User: My target is a hydrogenase maturation protease from Pseudomonadota: MTRRLVVFGIGNPSRGDDALGPLLLQRLEQARLPGVVTVEDFQLQIEHAIDLQGRDLALFIDAGEGTPAPFSFAPVTPLFNPAHSTHSLAPGAVLAVYGQALEQAPPPAYVLCVRGQRFELGEGLSPAGRQHLEAAWDFLRQLCTEPDPERWSQLRPLPGLPPLL
My starting design is an 84-residue minibinder: MTISEMIEHNKKLQKKSKPREKELKILVAEARGAGDKKELKKLEDELVLTQALLEITKVLIGYLQRRKAANGGSDDDDFDRRRN

Folding the sequences together gives this model.
């Protein structure tokens, strides 16, 4: 069976709560859910567009200070902004690169952004970050157990609350 | 699309975009000399986009060529596998 869901865990584990994306990805990988492929990196790059081929769904996991606690979940629209560096791509840019490279619409995609508190080099997770990690994991596990594009499209972007299924 | 088809598609994009970049550089210089701020902004925006597309094609062609070589030259690539 093809692997229908690709999940990107993005962040620098050496910068405090920026480890939240990679940590969630590690848990997801260890859960060995059918049809789920995991990709970890410090930041999104052009080559990540190729990991989207053949998928029914894409999920990008990262951390941020500007997202509601404990996390947010929202769809991503393809959007290429050439003013940004190619070393610092947003998920929308990766989707846009995919459309160009393969002459096909990218799969529907979503961002799970976990609320972080501090992002200092050399620091571990903040206490708030650890709490947000657990809430985000409960949600992520449920999402990826049944990775159905129609089901995900009906979820509302709910700050910190599990979507009604 | 196969790896080879993606490589060829991006090479075609590169072939189209390189002459356009050259043309845009000339047009930008002419608009700047004429003091036409609106046309200059339009052309500079298109030049930046064209240059970004050229960088994207360069990166993707290189990556896909390496991935094809790692797959023994086969187009039958398993995209479920993370490239090392």
């Amino acid at each position: 069976m093809t692997r229908r869901l690709v999940v990107f865990g993005i962040g620098n584990p050496s910068r405090g709560d920026d480890a939240l994306g990679p940590l969630l990805l590690q848990r997801l990988e260890q859960a060995r859910l059918p049809g789920v492929v995991t990709v970890e990196d410090f930041q999104l790059q052009i080559e990540h567009a190729i990991d989207l081929q053949g998928r029914d769904l894409a999920l990008f996991i990262d951390a941020g200070e500007g997202t509601p606690a404990p996390f947010s979940f929202a769809p991503v629209t393809p959007l290429f902004n050439p003013a940004h560096s190619t070393h610092s791509l947003a998920p929308g840019a990766v989707l846009a690169v995919y459309g160009q490279a393969l002459e096909q619409a990218p799969p529907p995609a979503y961002v799970l952004c976990v609320r972080g508190q501090r992002f200092e080099l050399g620091e571990g997770l903040s206490p708030a970050g650890r709490q947000h990690l657990e809430a985000a994991w409960d949600f992520l596990r449920q999402l990826c157990t049944e990775p159905d594009p129609e089901r995900w499209s009906q979820l509302r972007p709910l700050p910190g609350l599990p979507p009604l299924l | 699309m196969t790896i080879s088809e993606m490589i060829e598609h991006n090479k075609k994009l590169q072939k189209k975009s390189k002459p356009r970049e050259k043309e845009l550089k000339i047009l930008v210089a002419e608009a700047r000399g004429a003091g036409d701020k609106k046309e200059l902004k339009k052309l500079e925006d298109e030049l930046v986009l064209t240059q970004a597309l050229l960088e994207i094609t360069k990166v993707l062609i290189g990556y896909l060529q390496r991935r094809k070589a790692a797959n023994g030259g086969s187009d039958d690539d398993d995209f479920d596998r993370r490239r090392n």
How does it sit?

Advisor: All structures and binding changes here are computed predictions, not measurements. The binder's second helix lays Ile56, Val59, Leu60, Tyr63 and Leu64 over a hydrophobic patch around target Ile46 and Ile50. Its first helix meets target Gln100 through Glu103, and its tail reaches the target strand carrying Val37 and Val39. Each trial mutates the template, the best design so far.

User: Does L49V/L53M/I56P/L60G favour or disfavour binding?

Advisor: It strongly disfavours predicted binding, leaving no reliable pose. Binder Ile56 and Leu60 normally cover target Ile46; proline and glycine probably strip that cover and destabilise the helix.

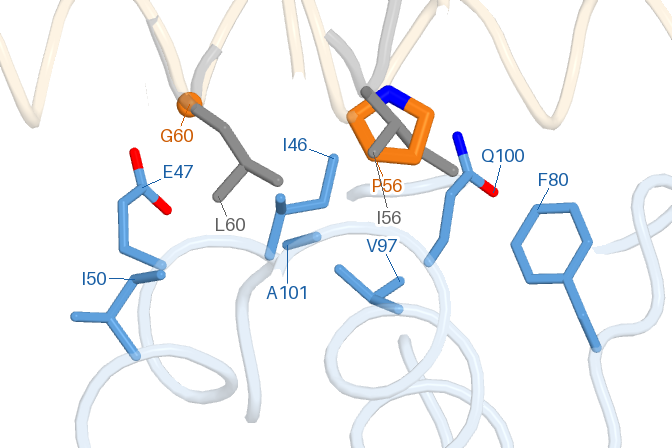
I56P and L60G overlaid on the template's pose, with old side chains gray, new ones orange, and target residues including Ile46 and Ile50 blue. These views use one predicted model apiece and draw its polar contacts as dashes; the discussion ignores those that don't recur across predictions.

User: Does binding survive T2I/P19V/V48E intact?

Advisor: Yes, predicted binding is about the same, and the template stays. Binder positions 2 and 19 make no lasting contact, while Glu48 keeps valine's contact with target Pro82 and adds Ala83.

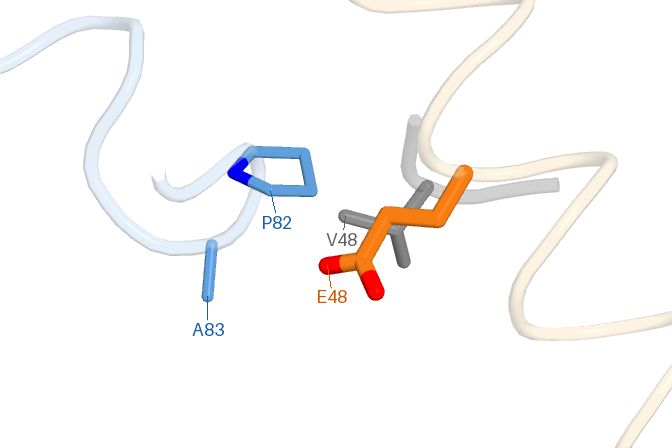
V48E beside target Pro82 and Ala83.

User: Is H9L/Y63N/L64K a gain-of-affinity change?

Advisor: No, predicted affinity falls sharply, and placement becomes uncertain. Leucine cannot reproduce binder His9's hydrogen bond to the target's Gln100 backbone, and the other mutations probably deprive target Ile50 of hydrophobic cover.

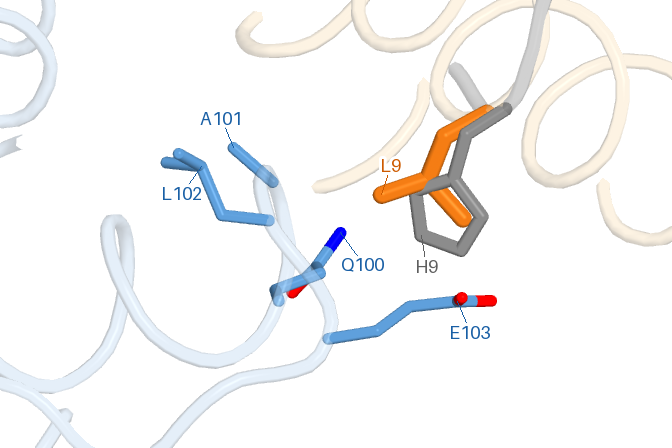
H9L overlaid on the template's pose near target Gln100 through Glu103.

User: What's L49F/L53M/L54V/D80G likely to do to binding?

Advisor: Likely nothing, so the template stands. Binder position 49 trades target Pro82 for Phe80, and Met53 still meets target Gln100. Binder Asp80's salt bridge to target Arg55 disappears, suggesting it is dispensable.

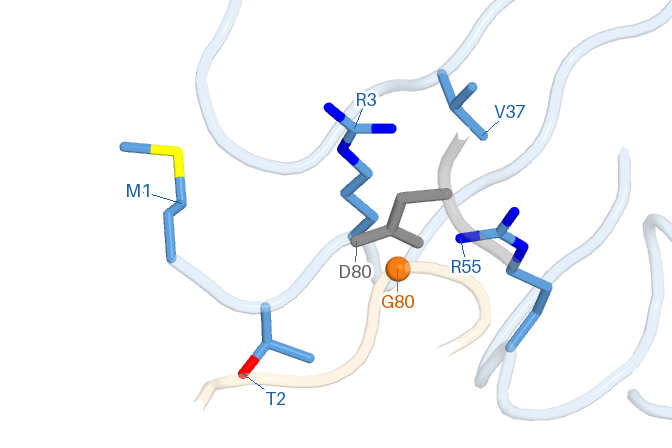
D80G near target Val37 and Arg55.

User: Does M6W/L13Y/L53F/I56V favour binding?

Advisor: It disfavours binding in the model, although the aromatics touch more of the target, with binder Trp6 adding target Ile50 and Tyr98. Binder His9 and Val59 lose target Glu103 and Glu47 respectively, so the new packing may disturb its neighbours.

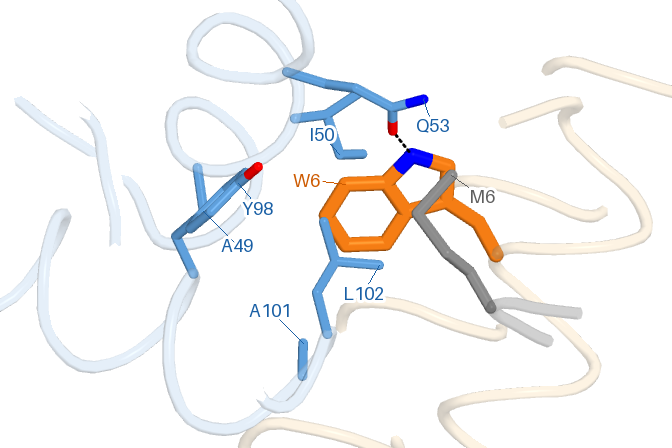
M6W among target Ile50, Gln53, Tyr98 and Leu102.

User: Does binding survive N10L/L13K/L49S/D80R intact?

Advisor: Yes, and predicted binding improves greatly, making this the template. On the first helix, Leu10 rests against target Ala101 and Lys13 forms a salt bridge with target Glu103. In the tail, Arg80 gives up aspartate's bridge to target Arg55 but pairs its backbone with target Thr38. Binder Ser49 only grazes target Pro82. The new contacts plausibly help, though none is tested alone.

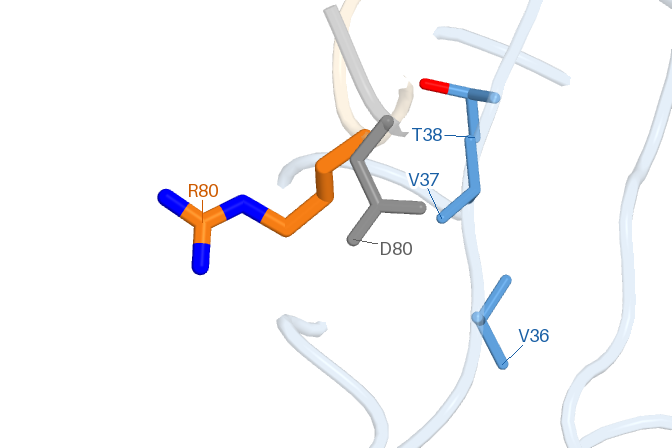
D80R near target Val37 and Thr38, with the old binder overlaid on the new pose.

User: Does M1L/L60F/R67K/R81F gain affinity?

Advisor: No, modelled affinity drops steeply. Binder Phe60 touches more of the patch than leucine, but the pose shifts, perhaps to accommodate the ring. Although binder Lys67 gains a salt bridge to target Asp51, Arg82 loses its own, and binder position 81 loses its bridge to target Glu29.

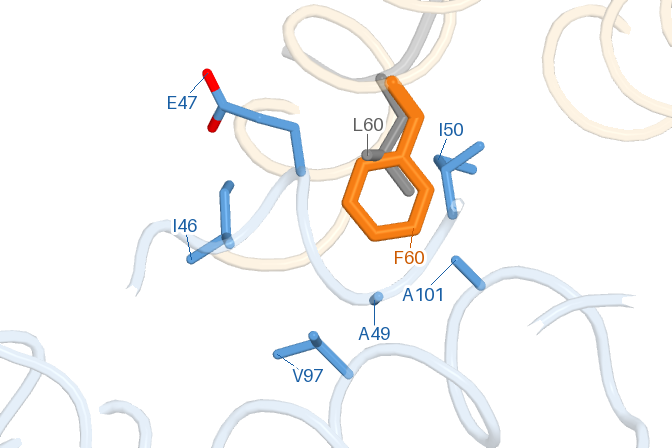
L60F among target Ile46, Ile50 and Val97.

User: What's S49V/L64W/R67K/R81Y likely to do?

Advisor: Likely diminish binding. Binder position 64 leaves target Ile50 for Gln53, and Tyr81 forfeits the bridge to target Glu29. The binder also moves, taking its Val59 and Leu60 off target Ile46.

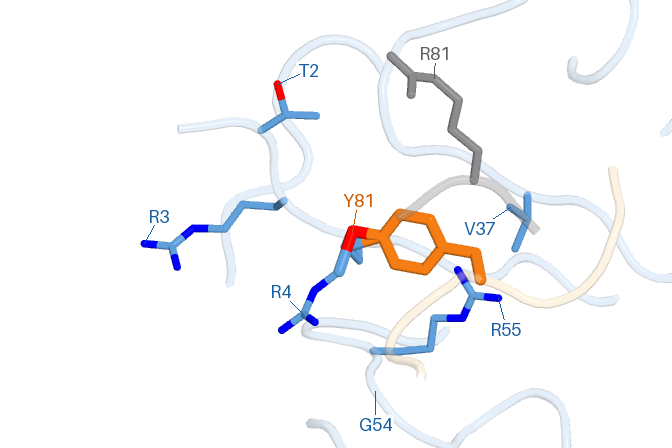
R81Y near target Arg4, Gly54 and Arg55, with the old binder overlaid on the new pose.

User: Does L64M/R80K/N84I favour or disfavour binding?

Advisor: It disfavours predicted binding. Binder Met64 still meets target Ile50, but the tail loses its hydrogen bonds to target Thr38 and Asp41, which probably loosens it. Binder Arg81 takes over from Arg82 in pairing with target Asp51.

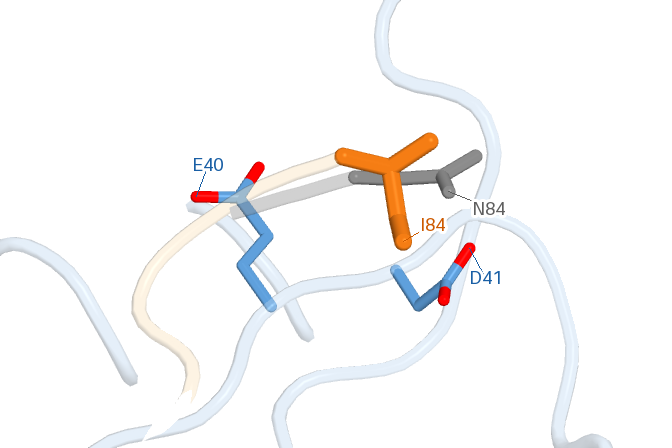
N84I beside target Glu40 and Asp41.

User: Does binding survive A29K/E55Y/G62P intact?

Advisor: Yes, and it is predicted to improve, so this becomes the template. Where binder Glu55 has no lasting contact, Tyr55 lies against target Ile46 and His84, plausibly extending the hydrophobic face. Binder Lys29 and Pro62 make no stable target contact, though they could influence the fold.

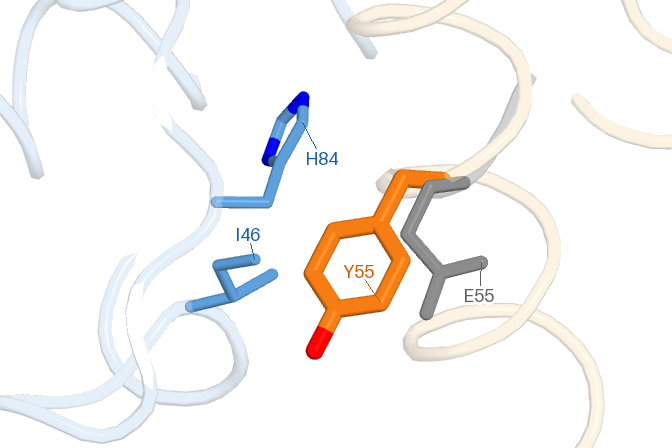
E55Y beside target Ile46 and His84.

User: Is S49Y/I56V/L60Y/F79V a gain-of-affinity change?

Advisor: No, expected affinity is far lower, with no dependable pose. Tyrosine may crowd binder Leu60's place against target Ile46 and Ile50, while the valines shrink side chains that reach target Val97 and Val39.

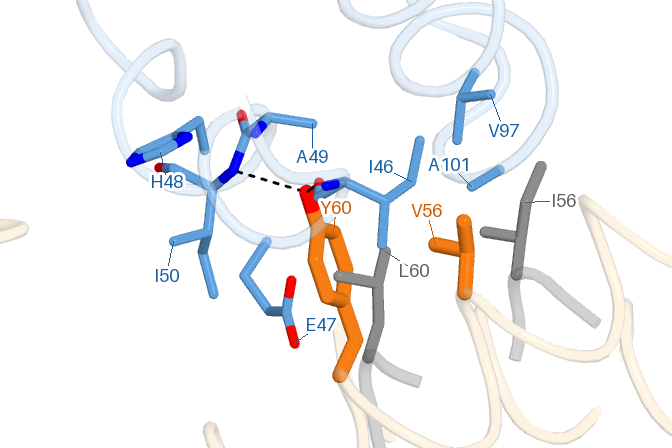
L60Y and I56V near target Ile46, Ile50 and Val97.

User: What's I56H/L64Y/F79D likely to do?

Advisor: Likely diminish binding severely; no trustworthy pose emerges. Hydrophobic contact residues all become more polar. Binder Phe79 normally sits against target Val37, Val39 and Asp51, where aspartate would probably lose packing and meet a like charge.

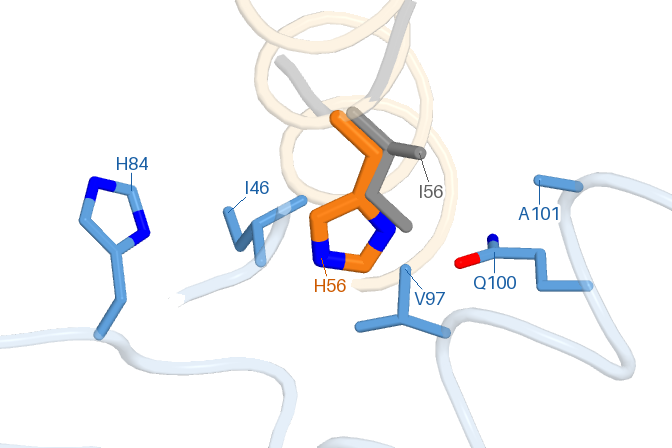
I56H near target Ile46, Val97 and Gln100.

User: Does M6Q/H9L/Y55T/I56M favour binding?

Advisor: It disfavours modelled binding, and the pose moves. Binder Gln6 lacks methionine's contact with target Ile50, and Leu9 loses hydrogen bonds to target Ala101 and Glu103. Binder Thr55 merely brushes target Ile46, while Met56 keeps isoleucine's partners.

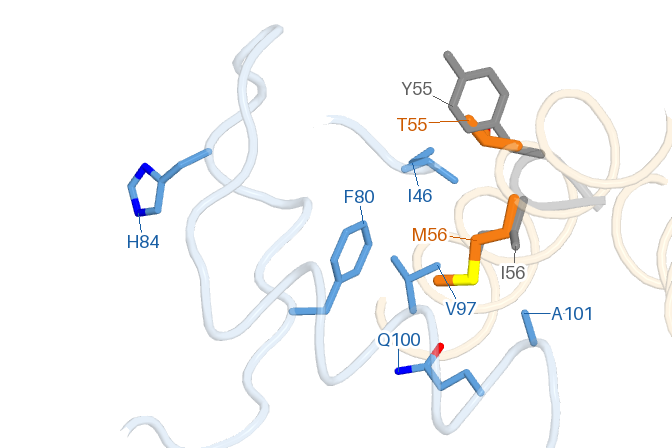
I56M and Y55T near target Ile46, His84 and Val97.

User: Does binding survive Y63R/R67S/R83K intact?

Advisor: No, it is predicted to weaken greatly. Binder Arg63 replaces Arg67 in bridging to target Asp51, but lacks tyrosine's contact with target Ile50, which binder Met6 also loses. Binder Lys83 scarcely reaches target Glu40. The relocated charge pair apparently cannot offset the lost packing.

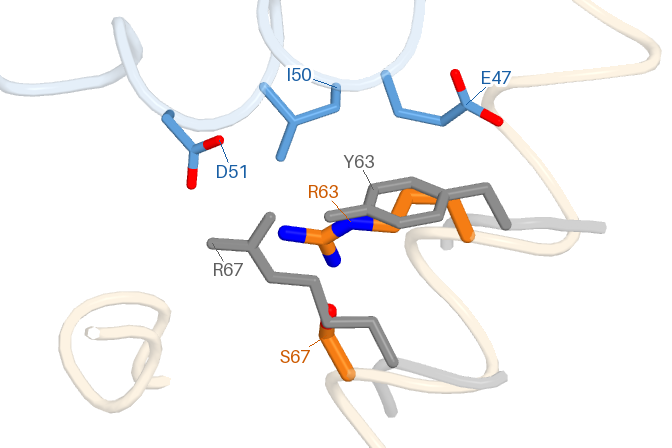
Y63R and R67S near target Glu47, Ile50 and Asp51.

User: Does Q51I/R80I/R81K gain affinity?

Advisor: No, it reduces computed affinity. Binder position 51 stays off the interface, so the tail is the likelier cause: Ile80 loses the backbone bond to target Thr38, and Lys81 loses contact with target Glu29.

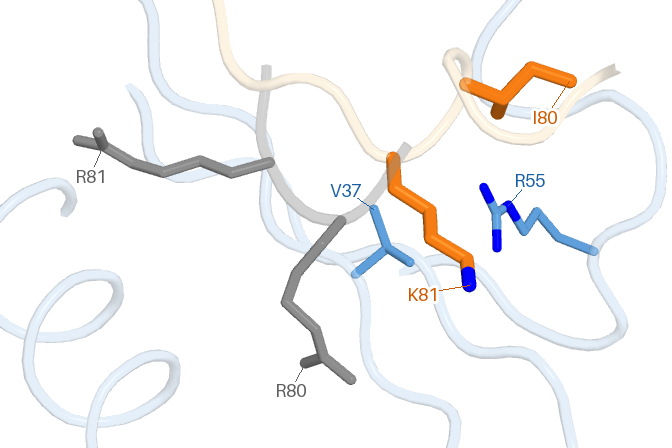
R80I and R81K near target Val37 and Arg55, with the old binder overlaid on the new pose.

User: What's L10R/L60F/R83L likely to do?

Advisor: Likely diminish binding drastically, leaving the pose unresolved. Binder Leu10's nonpolar contact with target Ala101 and Arg83's contact with target Glu40 are both at risk. L60F recurs in a large loss, suggesting that a ring fits poorly, though it never changes alone.

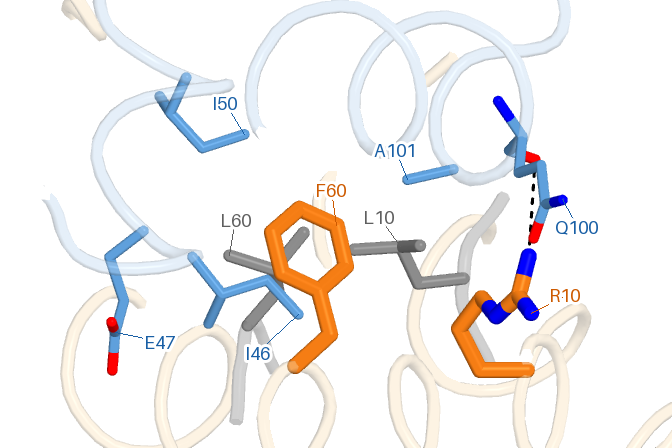
L60F and L10R near target Ile46, Ile50 and Ala101.

User: Does A52S/V59I/L60K/Y63R favour or disfavour binding?

Advisor: It heavily disfavours predicted binding, with no convincing placement. Binder Leu60 and Tyr63 both cover target Ile50, and burying charged replacements there is probably costly because they must shed water.

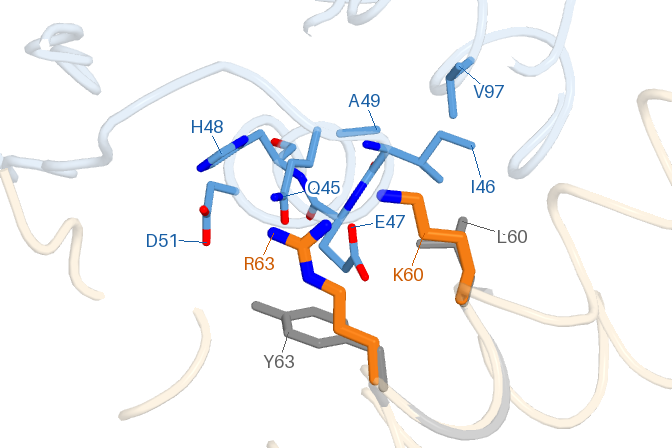
L60K and Y63R overlaid on the template's pose near target Ile46, Glu47 and Asp51.

User: Which design is best overall?

Advisor: The one carrying N10L/L13K/L49S/D80R and A29K/E55Y/G62P, with a confidently modelled interface and far better predicted binding than the start: MTISEMIEHLKKKQKKSKPREKELKILVKEARGAGDKKELKKLEDELVSTQALLYITKVLIPYLQRRKAANGGSDDDDFRRRRN

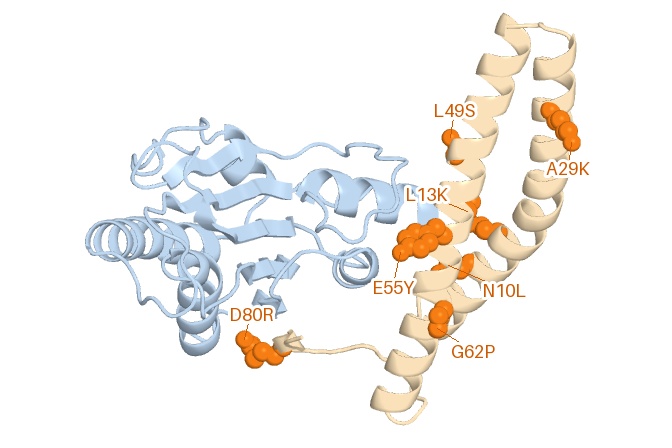
The final complex, with the target pale blue, the binder pale orange and side chains changed from the start as orange spheres.

User: What does this target want from a binder?

Advisor: The predictions favour a hydrophobic helix face over target Ile46, Ile50 and Val97, with aliphatic side chains at binder positions 56, 59, 60 and 64 and tyrosines at 55 and 63. On the first helix, they favour nonpolar Met6 and Leu10, with His9 and Lys13 as polar partners for target Glu103.

They also favour a tail whose backbone pairs with target Thr38 and Glu40, carrying Phe79 for packing, arginines at 80 to 83, and Asn84 to bond with target Asp41. Binder Arg67 and Arg82 supply positive charge for target Asp51.

Variants fare worse in the predictions when they put charge or extra bulk on the central patch, break the helix at binder positions 56 and 60, or loosen the tail, although proline at 62 is tolerated. Since mutations always come in groups, each positional preference remains an inference.